# A helical minibinder against an Armillaria ubiquitin-related domain

The binder covered one face of a ubiquitin-related domain-containing protein from Armillaria: a stretch of β-strands with exposed hydrophobic side chains, bordered by loops carrying glycines, arginines and a tryptophan. Every structure and binding effect described here was computed, not measured.

Target sequence: MSTFISSIRVISRRARATSPLMAICVKTIAGKQIPLSLPESAFVSDLAALVHESEGHPPEEQHLIYGGRWLAFEDRLSAYDIRDGATIHLLIRGKGRV

Starting binder: QSKEERYRELRERIKREVRRRSREAGLSERGTRRVEEFALDIIEEMKENVSDEEFPDAVRSVQDIMMDAIEYEARKERQ

Structure prediction before any mutation:
């Protein structure tokens, strides 16, 4: 619970004035669960920025996966039907992989 | 072929490929199980969210995801 409260503080932005917050969980392959809070109107790039702040991985190294699909940074989370309580998978890719 | 059979075959194929490629990459047994569970979770989501038309592309995505996961985990274990 304290991790959610910390994440909420980090997400203090203008977007909060226009939409309610949702709680999501980013899960790494190691099983680490990263609870985050975002406006329902947020973009995938906003999620990537929070992951960057929390875990230190730049967005360009992140693969975010939900519903069997790679998430495109330019899309809203709602485009993937991501709602409160969703778990999003995170994979960190190395540069230069074929 | 039924949807259930297609996904059963996919899960069996991916488990076999993860184990083979993890061994080739020198990934520990624990790391191999993590990659396997990760991939199987994604496959279960595919079953609920991926149309028949999208299935071949989604399978290729899972294969790319598992390869990335294996390489990342193997690199971390060597640190």
């Amino acid at each position: 619970m304290s991790t959610f409260i910390s994440s909420i503080r980090v997400i203090s932005r203008r977007a909060r004035a226009t939409s309610p917050l949702m709680a999501i969980c980013v899960k790494t392959i190691a099983g680490k669960q990263i609870p985050l809070s975002l406006p329902e109107s947020a973009f995938v790039s906003d999620l990537a920025a929070l992951v960057h702040e929390s875990e230190g991985h730049p967005p360009e190294e992140q693969h975010l996966i939900y519903g069997g699909r790679w998430l495109a940074f330019e899309d809203r989370l709602s485009a993937y039907d991501i709602r409160d309580g969703a778990t999003i998978h995170l994979l960190i890719r190395g540069k230069g992989r074929v | 072929q039924s949807k259930e059979e297609r996904y059963r075959e996919l899960r069996e194929r991916i488990k076999r490929e993860v184990r083979r490629r993890s061994r080739e990459a020198g990934l520990s047994e624990r790391g191999t199980r993590r990659v396997e569970e990760f991939a199987l979770d994604i496959i279960e989501e595919m079953k609920e969210n991926v149309s028949d038309e999208e299935f071949p592309d989604a399978v290729r995505s899972v294969q790319d995801i598992m390869m990335d996961a294996i390489e990342y985990e193997a690199r971390k274990e060597r640190q």

The 79-residue binder initially laid helix 2 across target I29, A30, I65, G67 and H89. Helix 3 met target I29, I65, W70, L91, I92 and R97. All swaps were in the binder, and each design was compared with its parent, the best sequence up to that point.

## M46→F + D68→W

The model suggested that M46→F + D68→W left affinity far lower than before. In the parent, M46 on helix 2 grazed target G68, and D68 on helix 3 formed a salt bridge with target R97. The variant could not be placed reliably. Added bulk or lost charge may have been responsible, but this design could not separate the two swaps.

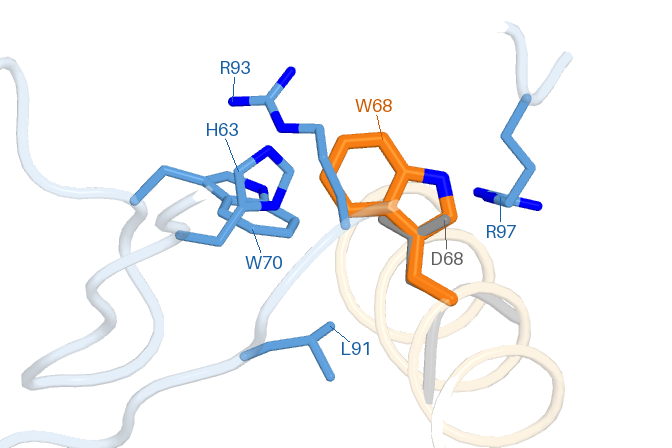
D68→W is overlaid on the parent's pose near target W70, R93 and R97, with the old side chain gray, the new one orange and target residues blue. Each close-up shows one of several predicted models, with close polar atoms joined by dashes; only those that persist from model to model count as bonds in the text.

## I65→F

With I65→F, the binder was predicted to hold the target more firmly. This helix 3 isoleucine had rested on the target's own I65 and W70. Phenylalanine kept W70 and reached target H63 and L91, while binder F38 gained contact with target T28. The broad ring probably covered this largely hydrophobic patch more fully. This design became the parent.

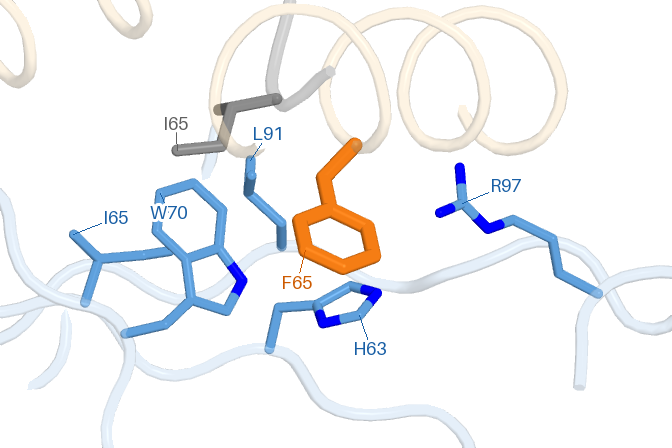
I65→F is shown with target H63, I65, W70 and L91.

## E73→L

The E73→L variant was a weaker predicted binder than the parent. Both side chains lay against target I29 from helix 3, and binder A69 also settled against I29 in the variant. Leucine would seem a natural partner for isoleucine, so the contacts did not explain the decline.

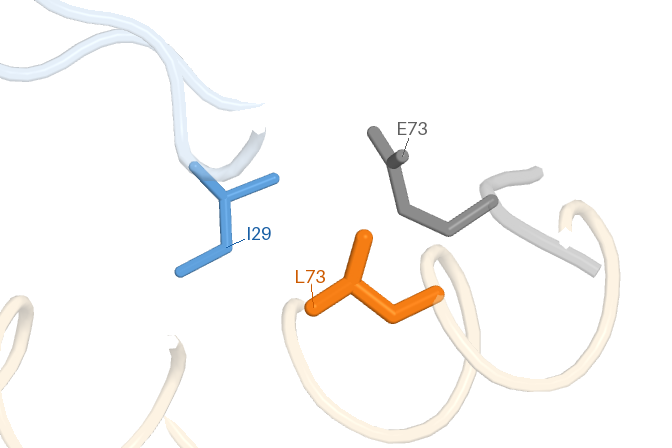
E73→L is shown beside target I29.

## E45→D

When E45→D was introduced, computed binding declined. From helix 2, glutamate had lain against target G67 and hydrogen-bonded to H89 and the backbone of G67 and G68. Aspartate kept only the H89 bond, although binder D41 gained contact with that histidine. Losing hold of the target's glycine loop was the likely cost.

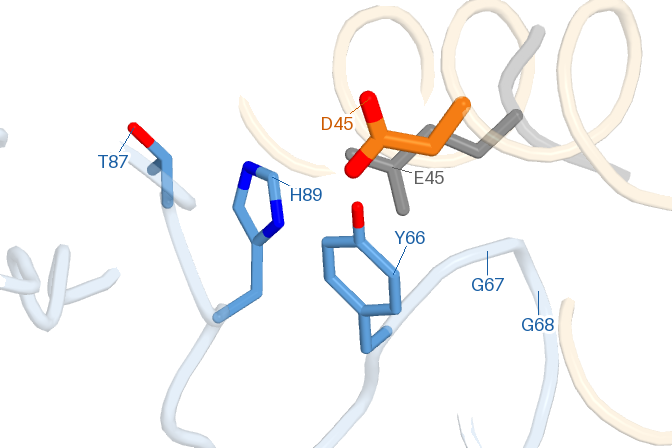
E45→D is shown with target G67, G68 and H89.

## F38→Y

Owing to F38→Y, the modelled complex weakened sharply. The helix 2 phenylalanine had nestled among target T28, I29, H89 and L91. Tyrosine hydrogen-bonded to the backbone of target K27 and L90 but lost L91. Accommodating the hydroxyl may have shifted the ring from its hydrophobic seat, at a price the new bonds did not repay.

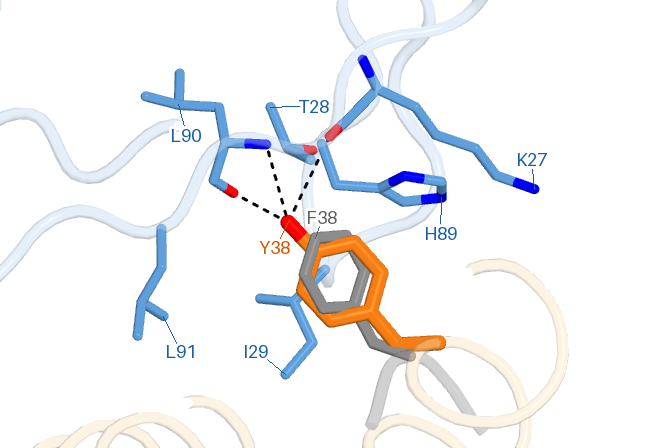
F38→Y is shown among target K27, I29, H89, L90 and L91.

## M46→Y

As for M46→Y, predicted binding got much worse. Methionine had lain against target G68, and the tyrosine variant had no dependable pose. A rigid ring may not fit so close to the loop backbone, which would also be consistent with the earlier design containing M46→F.

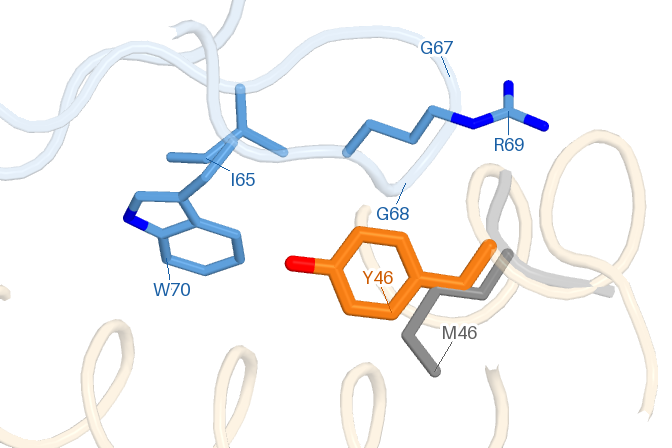
M46→Y is overlaid on the parent's pose near target G67, G68 and R69.

## A69→I

The model suggested that A69→I lowered affinity greatly. The helix 3 alanine had only brushed target I29 and L91, and with isoleucine the binding position became uncertain. Light contact need not mean spare room: a branched side chain probably kept the helix from lying close to the target.

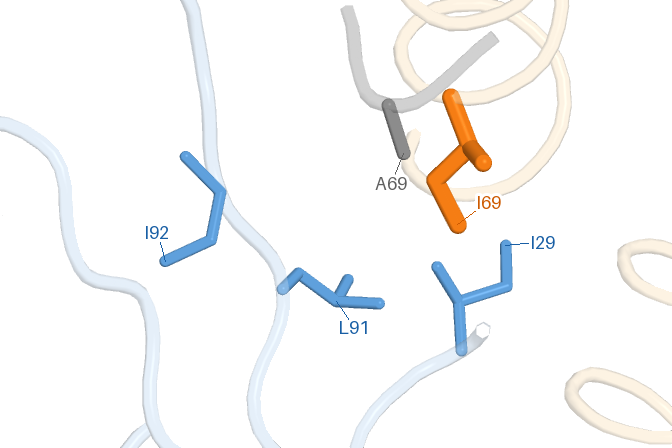
A69→I is shown with target I29, L91 and I92.

## N49→H

With N49→H, the binder was expected to hold the target less firmly. Asparagine, on helix 2, had touched target G67 and made a backbone hydrogen bond with R69. Histidine kept G67, lost that bond, and both contacted and hydrogen-bonded to target Y66. Binder D41 also gained contact with target H89. These exchanges offered no clear reason for the decline.

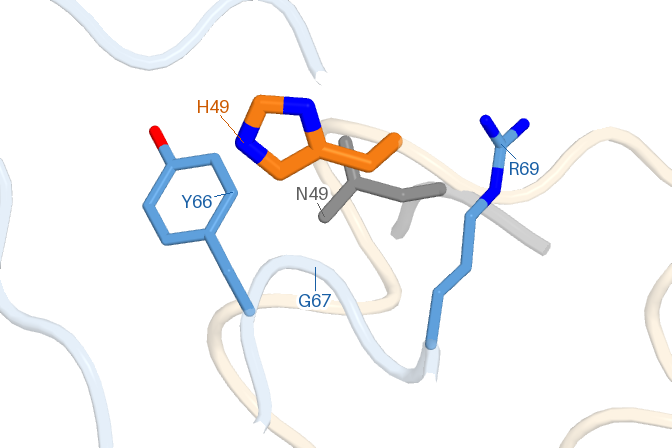
N49→H is shown with target Y66, G67 and R69.

## D68→N

The D68→N variant was a far weaker predicted binder than the parent. Aspartate had leaned on target R93 and paired with R97, whereas asparagine merely skimmed R93. Because the two side chains are nearly the same size, the result pointed to negative charge as what mattered beside these arginines.

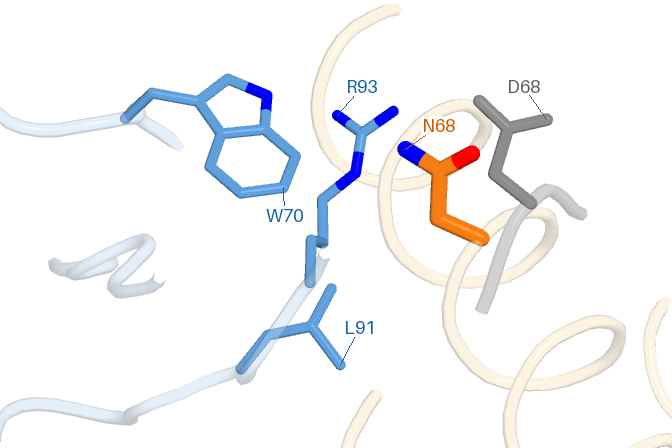
D68→N is shown near target W70, L91 and R93, with the parent overlaid on the new pose.

## F38→L

When F38→L was introduced, computed binding fell steeply. The parent's ring had spanned target T28, I29, H89 and L91, and the leucine variant yielded no trustworthy complex. Hydrophobicity alone was apparently insufficient, and the site seemed to need phenylalanine's flat, broad shape.

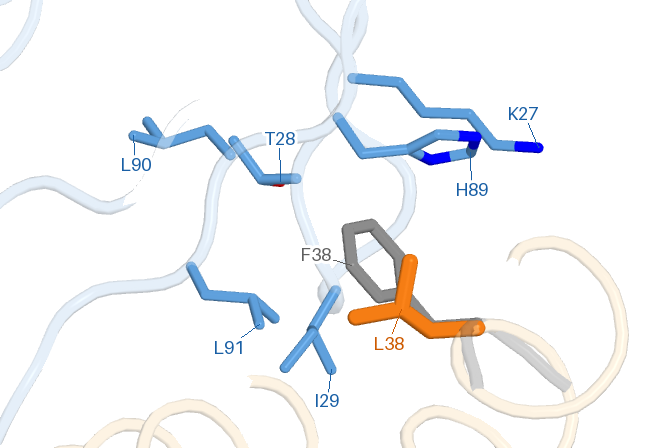
F38→L is overlaid on the parent's pose among target T28, I29, H89 and L91.

## R34→K + F38→L

With R34→K + F38→L, the modelled complex weakened severely. R34 on helix 2 had touched target A30, near the site occupied by binder F38. Again no reliable pose emerged. F38→L had produced a large drop by itself, so this design said little about lysine beyond its failure to compensate.

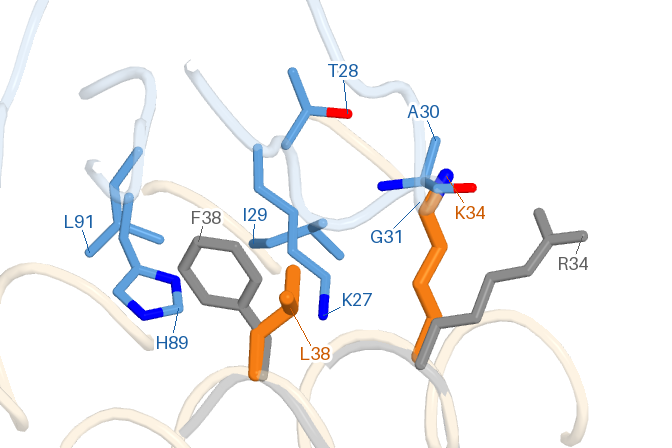
R34→K + F38→L is overlaid on the parent's pose near target I29, A30, H89 and L91.

## I42→M

Turning to I42→M, predicted binding stayed about where it was. Both side chains reached from helix 2 to target I65 and H89. The hydrogen bond to H89 passed from binder E45 to D41, binder E45 and N49 picked up target Y66, and binder M46 lost target G68. The site appeared to tolerate either hydrophobic shape, and the parent kept isoleucine.

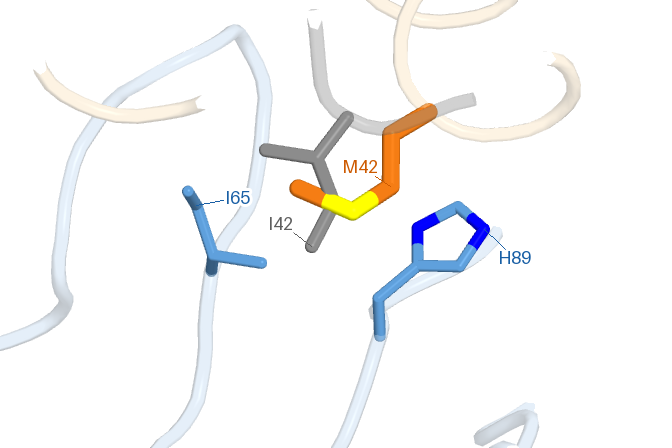
I42→M is shown with target I65 and H89.

## V62→H

The model suggested that V62→H left affinity far lower. Valine on helix 3 had rested against target W70, and the histidine variant could not be docked with confidence. A larger, polar ring may have crowded the tryptophan or disturbed the binder's own packing.

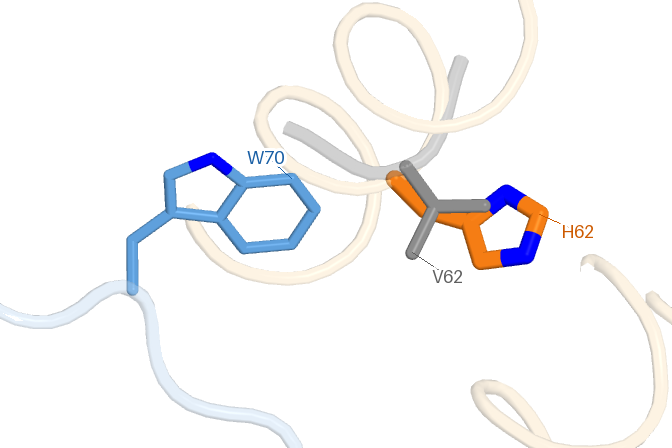
V62→H is overlaid on the parent's pose beside target W70.

## D64→E + E73→Q

With D64→E + E73→Q, the binder was predicted to hold the target less firmly. On helix 3, D64 had no consistent partner, and its replacement only grazed target W70. Position 73 loosened to a faint touch on target I29. The pose shifted, separating binder M46 from target G68 and binder D68 from target R93. That loosening may explain the decline, but neither swap could be singled out.

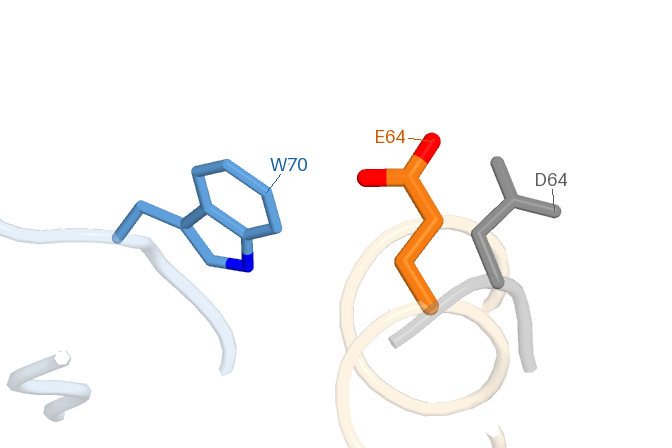
D64→E is shown beside target W70, with the parent overlaid on the new pose.

## E45→A

The E45→A variant was a much weaker predicted binder than the parent. Alanine still touched target G67 but made none of glutamate's hydrogen bonds to the loop backbone or H89. Binder D68 also lost target R93. The drop exceeded that with aspartate, suggesting that polar contacts here helped anchor helix 2.

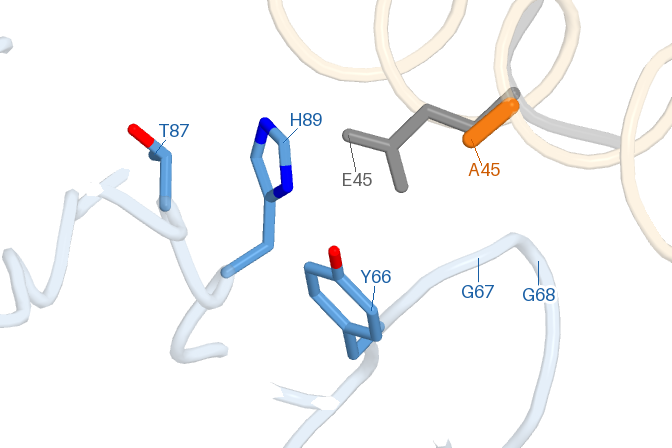
E45→A is shown with target G67, G68 and H89.

## E45→N

When E45→N was introduced, computed binding improved. Asparagine gave up glutamate's bonds to target G68 and H89, but hydrogen-bonded to the backbone of G67 and T87 and lay against Y66. Binder N49 gained contact and a hydrogen bond with target Y66, and binder V50 reached target G67. Unlike the similarly sized aspartate, asparagine can donate as well as accept hydrogen bonds, which probably suited the exposed backbone. This design became the parent.

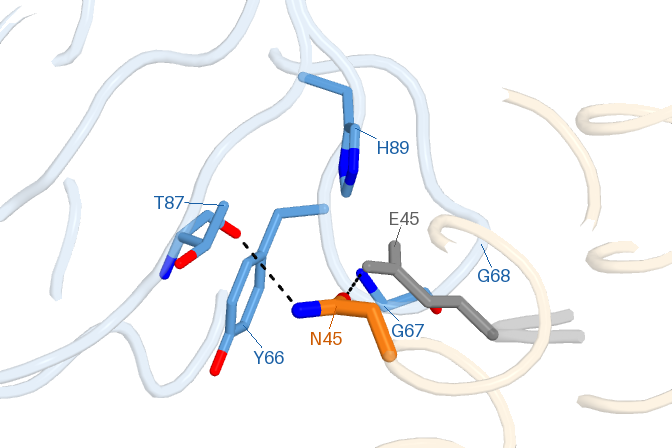
E45→N is shown with target Y66, G67, T87 and H89.

## F38→N + E54→Q

Owing to F38→N + E54→Q, the modelled complex weakened greatly. In this parent, F38 had covered target T28, I29 and H89, while E54 on helix 3 formed a salt bridge with target R69. The variant had no credible pose. Earlier results made the lost ring a likely cause, though the swaps were not tested separately.

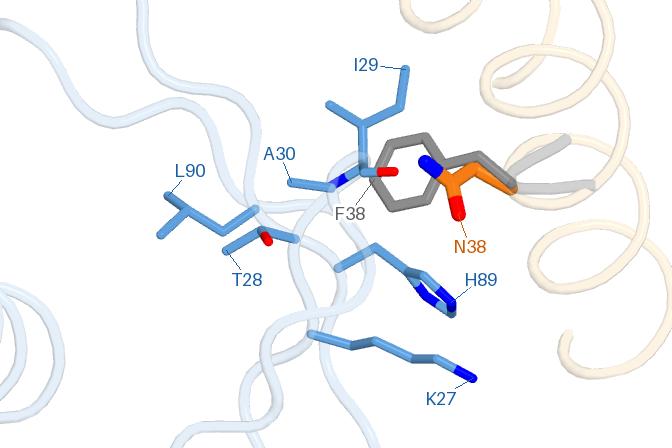
F38→N is overlaid on the parent's pose among target T28, I29 and H89.

## Y72→I + R75→E

For Y72→I + R75→E, predicted binding got better. On helix 3, tyrosine had contacted target I92 and R93, whereas isoleucine met L91 and R93. R75 had brushed target G94, and glutamate had no steady partner. Binder F38 regained target L91, while binder E54 lost its bridge to target R69 and binder D68 lost target R93. Closer packing around L91 or a more favorable charge near the target's arginine-bearing tail could have helped, so neither swap earned sole credit. Both were carried forward.

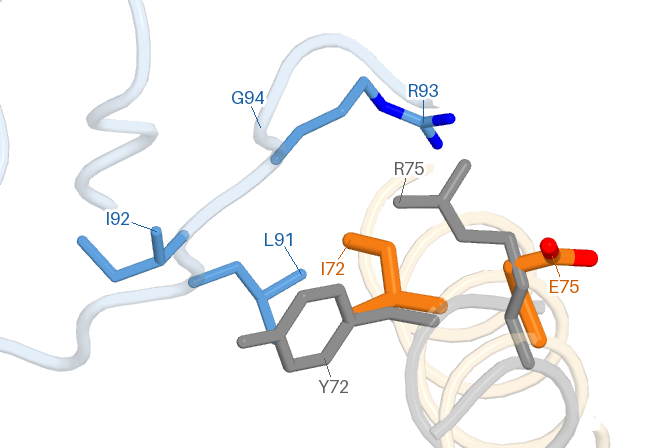
Y72→I + R75→E is shown with target L91, I92, R93 and G94.

## R34→T

The model suggested that R34→T left affinity about where it was. Arginine in this parent touched target I29, and threonine did the same. Neither length nor positive charge seemed essential here, and the parent was retained.

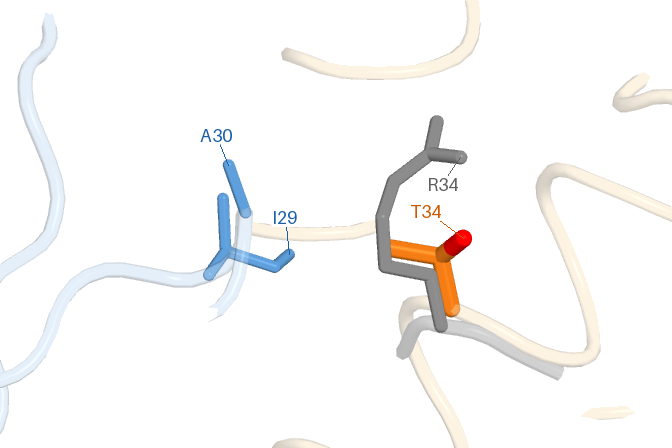
R34→T is shown with target I29 and A30.

## What this target wants

The best design combined I65→F, E45→N and Y72→I + R75→E. It was predicted to bind far better than the starting design, with a confidently modelled interface.

Final binder: QSKEERYRELRERIKREVRRRSREAGLSERGTRRVEEFALDIIENMKENVSDEEFPDAVRSVQDFMMDAIEIEAEKERQ

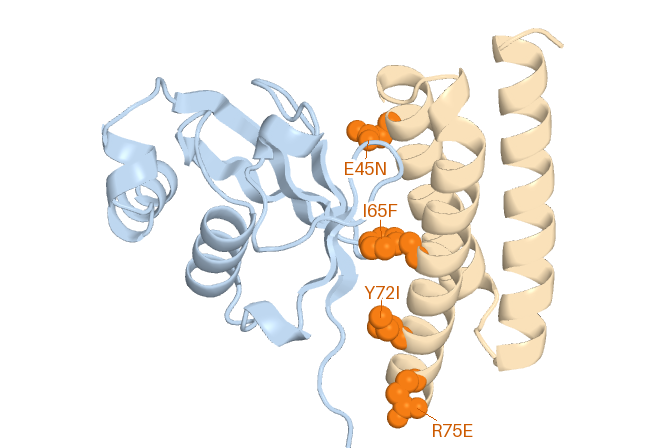
The final complex is shown with the target pale blue, the binder pale orange and side chains that differ from the start as orange spheres.

The predictions favored two binder phenylalanines over the target's strands: F38 against T28, I29, H89 and L91, and F65 against H63, I65, W70 and L91. Around them, they favored compact side chains at binder V62 and A69, and accepted isoleucine or methionine at 42. Binder I72 and E75 were favored as a pair.

At the target's glycine loop, the preference was for binder N45 to hydrogen-bond to backbone, with binder N49 beside target Y66. Binder D41 paired with target K27 in the final model. Negative charge at binder 68 was favored when tested, although its bridge to target R97 was not among the final contacts. Binder 34 accepted arginine or threonine.

The predictions argued against replacing binder F38, even with tyrosine or leucine, and against an aromatic ring at 46, histidine at 49 or 62, isoleucine at 69, leucine at 73, or aspartate or alanine at 45.